The target is the vacuolar protein sorting-associated protein 11 homolog from Acropora digitifera.

Target sequence: MHHFKAGILYLYEKAKLYQQILHYHMEQNEYGHVIDTCKKYGNLDTSLWVQALSYFARRETDCRSQIMEVLSHIDRGNLMSPLLVLQNLAHNSTATLAVVKDYIIHRLQLEDELIASDERYIRQYREESEKMRKEIRELKTRCVDRATVRIEERQPIAGLASDR

Starting nanobody, numbered sequentially along the chain: EVQLAESGGGLVEPGGSLRLSCAASGRTNNIKSMGWGRQAPGKQRELVATITRRGRTKYVDSVKGRFTISRDNAKNTVYLQMNSLKPEDTAVYYCNAKLRDLFEPPTESWGQGTQVTVSS

The two are predicted to dock like this:
């Protein structure tokens, strides 16, 4: 298995299939190798950094440090518009919300806007957070069969959040 | 690593004009603002004009109305138009860039300088 892994990754590199190398490490949940792949080949294929951001933003585990590292490379290289960055980070977790706050402050400071303590900025951030939570609840509601089992429900689904 | 390249200095008579240029190269995406400082002999360097990414300018009082800072975002270049020059404007003029990378403290870069001499 390890011998086969090294062989196929070697062939991908020789064929310049950098996205296949990245995808392989993503499927194996090898977070460090995902980032290393971006560092090694990101100058040859900048889409790798963009894909890595999406990947870490969607992990169930806390990937705040990975998101921060990937995002700093995206920002330095101007690889994504700020809107697209925010869309990729809008997936829900406290880790992504913290990074979103820092990212918005950073963009405002670069554009000579008032710092994020402004009440409008705080209100907008809260509204975006609530919108994301609502979308997550709606998706969970859509994915869970809500057959009417009132007494035998093992876990009250949070606000009937899972179905559809 | 931002590199700043100044040009446009020289010798000019009082009342004359000069236009300085500063081209930024390298890692320029996170430049928050650019500007010009000057250092006369025996004096400390002073920042005389700044311009932000959105074009908001600031000037020290001694140059207001005489100096105009402007920028060309497509070329990462800032200009300092200096009119009504006085002997006290004689100094080495340095380009300045303030950078702010995500998750990093702010940093500052200075160019090598260009000499401006105002004398009859």
């Amino acid at each position: 298995m390890h011998h086969f892994k090294a062989g196929i990754l070697y062939l991908y590199e020789k064929a310049k299939l950098y996205q296949q190398i990245l995808h392989y490490h993503m499927e194996q949940n090898e977070y460090g190798h995902v980032i290393d792949t971006c560092k090694k080949y990101g100058n040859l294929d900048t889409s790798l950094w963009v894909q890595a951001l999406s990947y870490f933003a969607r992990r169930e585990t806390d990937c705040r440090s990975q998101i921060m590292e990937v995002l700093s490379h995206i920002d330095r290289g101007n690889l994504m518009s700020p809107l697209l960055v925010l869309q990729n980070l809008a997936h829900n977790s406290t880790a992504t919300l913290a990074v979103v706050k820092d990212y918005i402050i950073h963009r405002l400071q670069l554009e000579d806007e008032l710092i994020a303590s402004d009440e409008r900025y705080i209100r907008q951030y809260r509204e975006e957070s609530e919108k994301m939570r609502k979308e997550i609840r709606e998706l969970k509601t859509r994915c869970v069969d809500r057959a009417t089992v009132r007494i035998e429900e093992r876990q009250p689904i949070a606000g009937l959040a899972s179905d559809r | 690593e931002v590199q700043l390249a100044e040009s446009g200095g020289g010798l000019v008579e009082p009342g004359g004009s000069l236009r300085l240029s500063c081209a930024a190269s390298g890692r320029t995406n996170n430049i928050k603002s650019m500007g010009w400082g000057r250092q006369a002999p025996g004096k400390q360097r002073e920042l005389v004009a700044t311009i932000t990414r959105r074009g908001r300018t600031k000037y020290v009082d001694s140059v207001k109305g005489r100096f105009t800072i402007s920028r060309d975002n497509a070329k990462n270049t800032v200009y300092l138009q200096m009119n009504s020059l006085k002997p006290e404007d004689t100094a080495v003029y340095y380009c300045n860039a303030k950078l702010r990378d995500l998750f990093e403290p702010p940093t500052e870069s200075w160019g090598q300088g260009t000499q401006v001499t105002v004398s009859s």

Every structure and outcome here comes from computational prediction, and none was measured.

Q: What does R27P do in the binder's CDR1?

A: It is predicted to improve binding. R27 lay against the target's R76, putting like charges side by side. Proline keeps the contact without the charge, so relief of repulsion is a likely explanation, though it may also stiffen the loop. The mutation joins the working design.

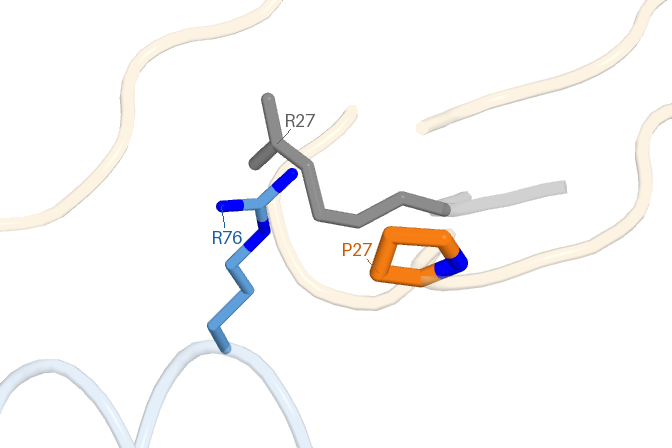
R27P beside the target's R76, with the old side chain in gray, the new one in orange and target residues in blue. These views use one predicted model apiece and draw its polar contacts as dashes; the discussion ignores those that don't recur across predictions.

Q: How does R56H fare in CDR2?

A: Predicted binding is essentially unchanged. The salt bridge from R56 to the target's D112 becomes a hydrogen bond from histidine, suggesting that a full positive charge is unnecessary here. The working design keeps R56.

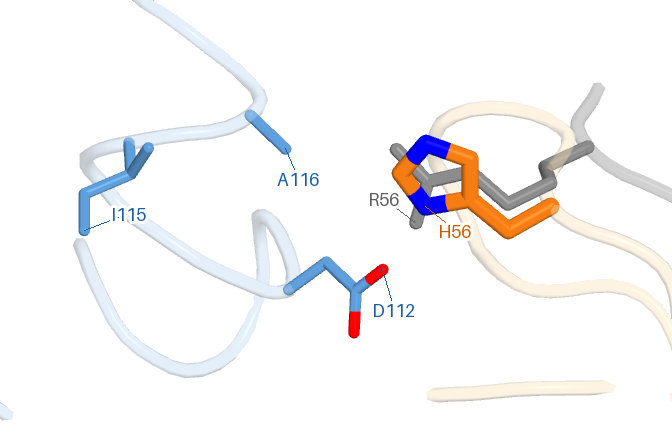
R56H with the target's D112, I115 and A116.

Q: What happens with N29W in CDR1?

A: Predicted affinity decreases sharply. N29 hydrogen-bonds to the backbone of the target's D75 and rests against N78, in a target loop. With tryptophan, the binder can no longer be placed reliably, so the new contacts are unknown. The ring may be too bulky for this polar spot, and N29 stays.

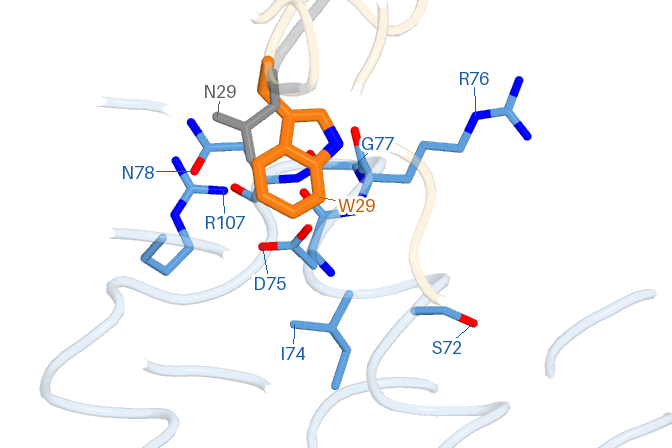
N29W laid onto the earlier design's pose, with the target's S72, I74, D75, R76, G77, N78 and R107.

Q: What about D101Y in CDR3?

A: This step ranks better and is carried forward. D101 formed a salt bridge with the target's R76, whereas tyrosine lies against that arginine, and the binder's E104 takes over the salt bridge. Aromatic rings pair well with arginine's flat, charged end, so the benefit may come from engaging R76 in both ways.

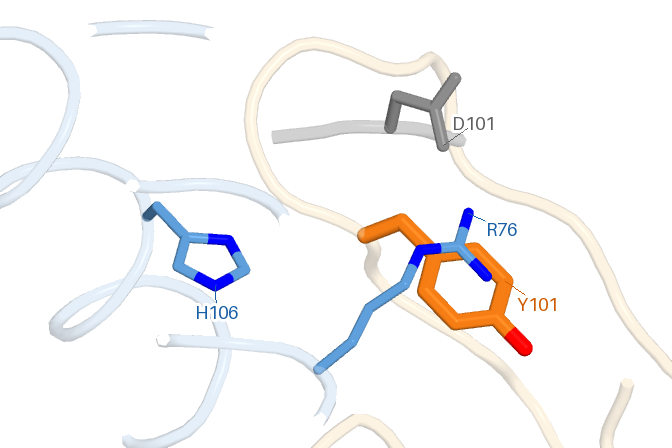
D101Y with the target's R76 and H106.

Q: How does F103L affect CDR3?

A: It is predicted to impair binding. F103 touches the target's M68 and D102; leucine keeps M68 but swaps D102 for S72. Next door, the binder's L102 moves toward the target's M68 and S72, losing D75 and Y103. The larger ring may help seat its neighbor, and the working design retains it.

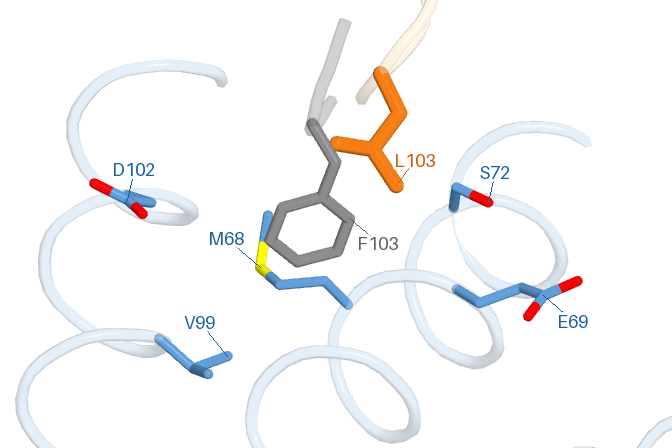
F103L with the target's M68, E69, S72, V99 and D102.

Q: What comes of L99I/R100L, also in CDR3?

A: Predicted affinity increases, and both mutations enter the working design. Position 99 has no lasting target contact before or after. R100 touched the target's L110, while leucine lies against both L110 and Q109, and the binder's R53 also meets L110. A nonpolar partner plausibly suits that leucine, although this step cannot separate the two mutations.

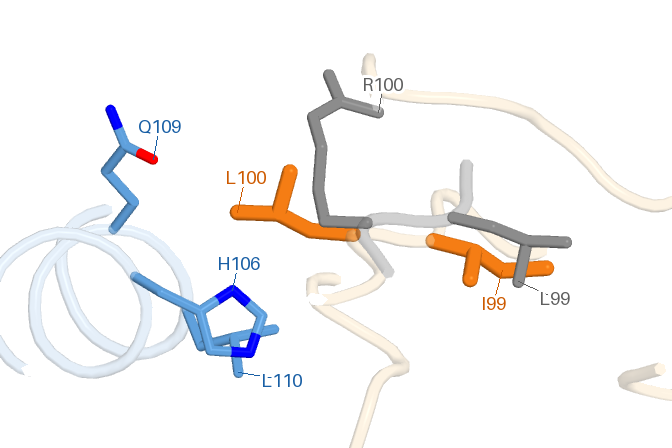
R100L and L99I with the target's H106, Q109 and L110.

Q: How does K58N/Y101E, spanning CDR2 and CDR3, compare?

A: It underperforms in silico and is set aside. Neither lysine nor asparagine at 58 makes steady contact. E101 replaces the ring's contact with a salt bridge to the target's R76, but the binder's E104 loses its own, and the pose shifts. The acids may be competing for one arginine, though K58N could also contribute.

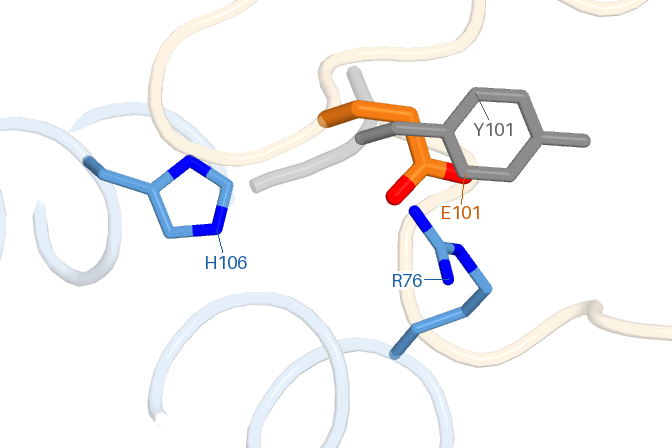
Y101E with the target's R76 and H106, the old binder laid onto the new pose.

Q: What is the effect of N30S in CDR1?

A: The design ranks about the same. N30 hydrogen-bonds to the target's D75, while the shorter serine only grazes R76 and L110. That bond appears dispensable, or its loss is offset as the binder's R53 draws closer to the target's E111. The working design keeps N30.

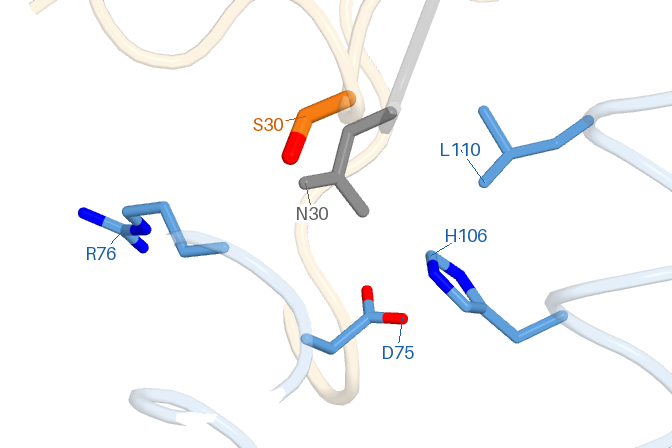
N30S with the target's D75, R76, H106 and L110.

Q: Where does N29S/Y101E lead?

A: Predicted binding is weaker, so neither mutation is kept. Serine preserves the hydrogen bond to the target's D75 backbone and adds one to R76's, but loses N78. E101 again pairs with R76 at the expense of the binder's E104, and the binder's K32 leaves the target's L110. The repeated pattern casts suspicion on Y101E without isolating it.

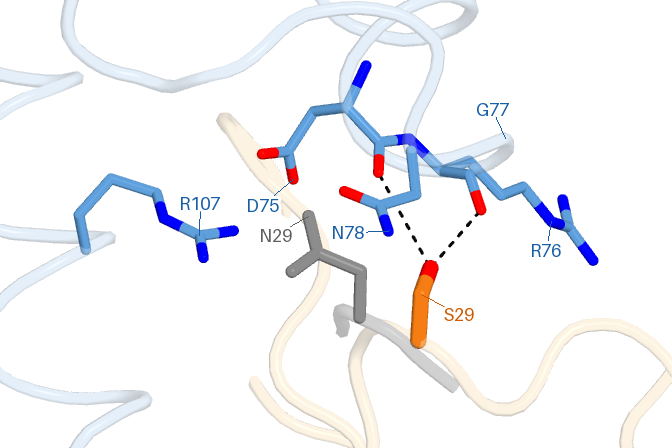
N29S with the target's D75, R76, G77, N78 and R107.

Q: And T52S/L100F, in CDR2 and CDR3?

A: Predicted affinity holds level. Position 52 has no persistent contact in either version, and phenylalanine at 100 meets the target's Q109 and L110 just as leucine does. The patch seems to accept either hydrophobic shape. The working design stays as it is.

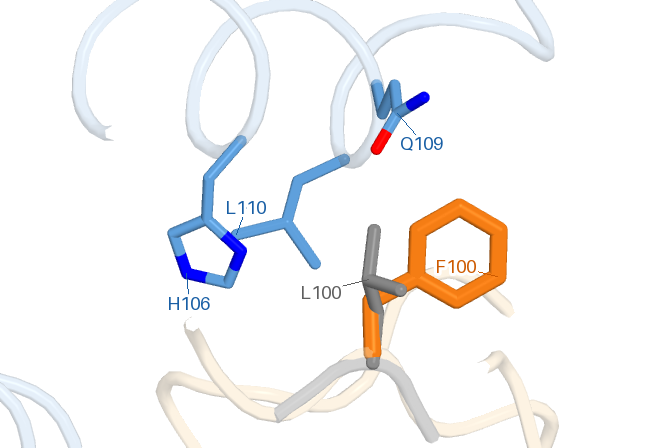
L100F with the target's H106, Q109 and L110.

Q: What follows from R54H in CDR2?

A: It makes no appreciable difference in silico. Arginine and histidine both just brush the target's E111, so this position probably contributes little in the current pose. R54 remains.

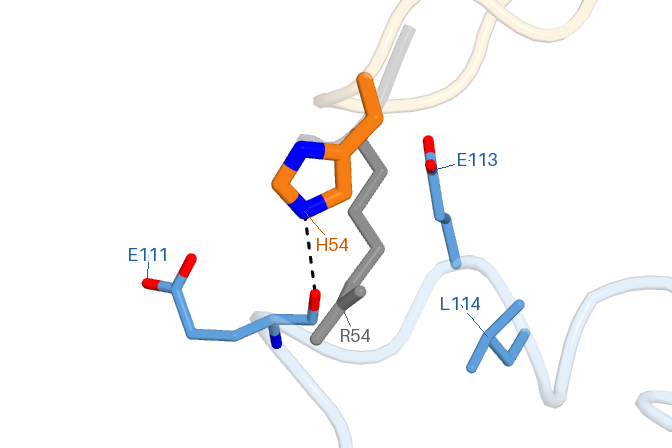
R54H with the target's E111, E113 and L114.

Q: How does CDR3 respond to L100F/L102I?

A: The pair ranks worse and is dropped. F100 keeps the contacts with the target's Q109 and L110. Like leucine, I102 sits among the target's helical residues L71, D75, Y103 and H106, and it adds S72, so the contacts alone do not explain the decline. Since L100F was tolerated alongside T52S, L102I is the likelier cause, perhaps because branching near the backbone fits poorly.

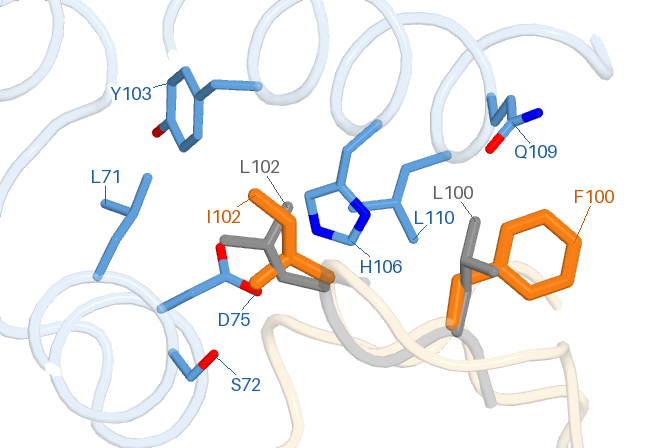
L102I and L100F with the target's L71, S72, D75, Y103, H106, Q109 and L110.

Q: What does R56K/L102T do across CDR2 and CDR3?

A: Predicted binding is far weaker, and both mutations are discarded. No dependable binding pose emerges. By now R56 has no steady contact, and it tolerated histidine earlier, whereas L102 nestles among the target's L71, D75, Y103 and H106. That points toward the smaller, more polar threonine, which branches near the backbone as isoleucine does, although it was not tested alone.

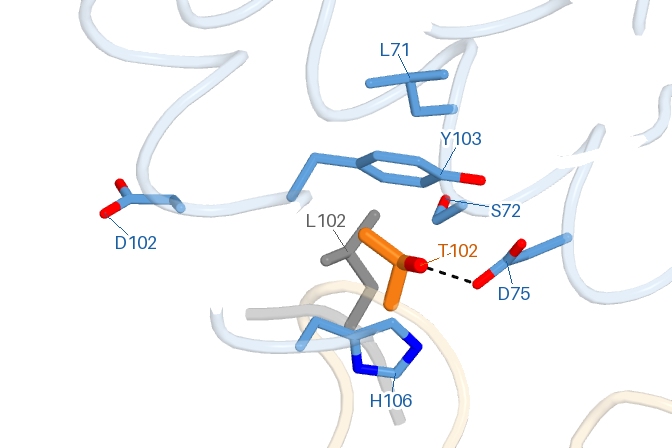
L102T with the target's L71, S72, D75, D102, Y103 and H106.

Q: What about P27R/Y101L, in CDR1 and CDR3?

A: Together they are predicted to impair binding. Proline and tyrosine both rested against the target's R76; now R27 hardly reaches it, and L101 only skims R76 and H106. The binder's T52 gains a hydrogen bond to the target's D112, apparently too little to compensate. Looser contact with R76 may explain the result, with either mutation contributing, and P27 and Y101 stay.

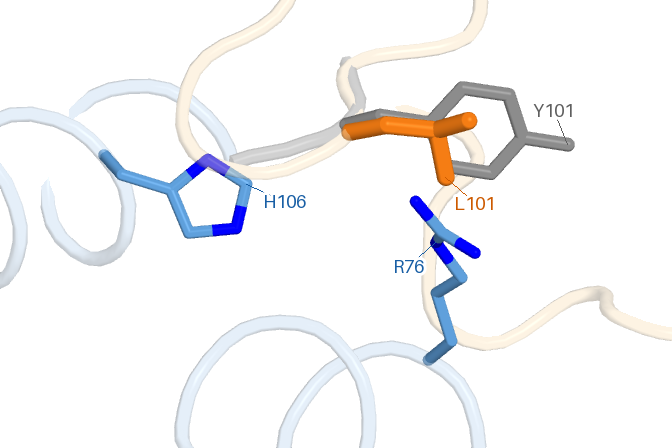
Y101L with the target's R76 and H106.

Q: How does N30R/Y101E turn out?

A: It ranks far worse and is not adopted. R30 gives up the hydrogen bond to the target's D75 and brings a positive charge against R76, which also forms a salt bridge with E101. The pose shifts, and the binder's K32 and R53 lose the target's L110. Because this drop exceeds those of the other Y101E steps, and N30S was tolerated, arginine's charge or bulk probably adds a penalty.

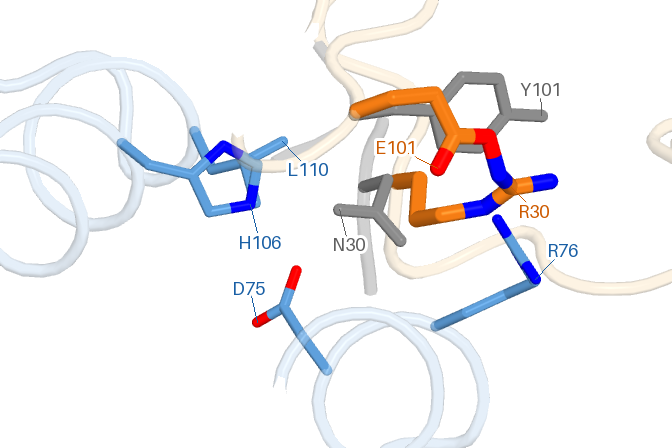
N30R and Y101E with the target's D75, R76, H106 and L110.

The best design overall carries R27P/L99I/R100L/D101Y. It far outperforms the starting nanobody in silico, and its interface is predicted with moderate confidence.

Final sequence: EVQLAESGGGLVEPGGSLRLSCAASGPTNNIKSMGWGRQAPGKQRELVATITRRGRTKYVDSVKGRFTISRDNAKNTVYLQMNSLKPEDTAVYYCNAKILYLFEPPTESWGQGTQVTVSS

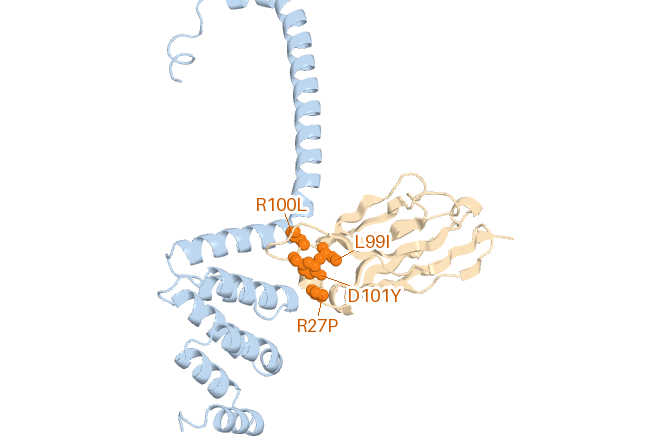
The final complex, with the target in pale blue, the binder in pale orange and side chains that differ from the start as orange spheres.

The predictions favor a hydrophobic CDR3 against this target's helices. That means leucine at 102 among the target's L71, D75, Y103 and H106, phenylalanine at 103 against M68 and D102, and leucine or phenylalanine at 100 beside Q109 and L110. Around the target's R76, they favor proline at 27 and tyrosine at 101, with E104 supplying the salt bridge. A compact polar residue at 29 reaches the target's D75 backbone, and either asparagine or serine serves at 30. The binder's K32 and R53 also touch the target's L110, and R53 pairs with E111, though neither was mutated.

The predictions disfavor positive charge beside the target's R76, tryptophan at binder position 29 and leucine at 103. On the less direct evidence of paired mutations, they also argue against glutamate at 101 and isoleucine or threonine at 102. The substitutions tried at 52, 54 and 56 offer no predicted gain.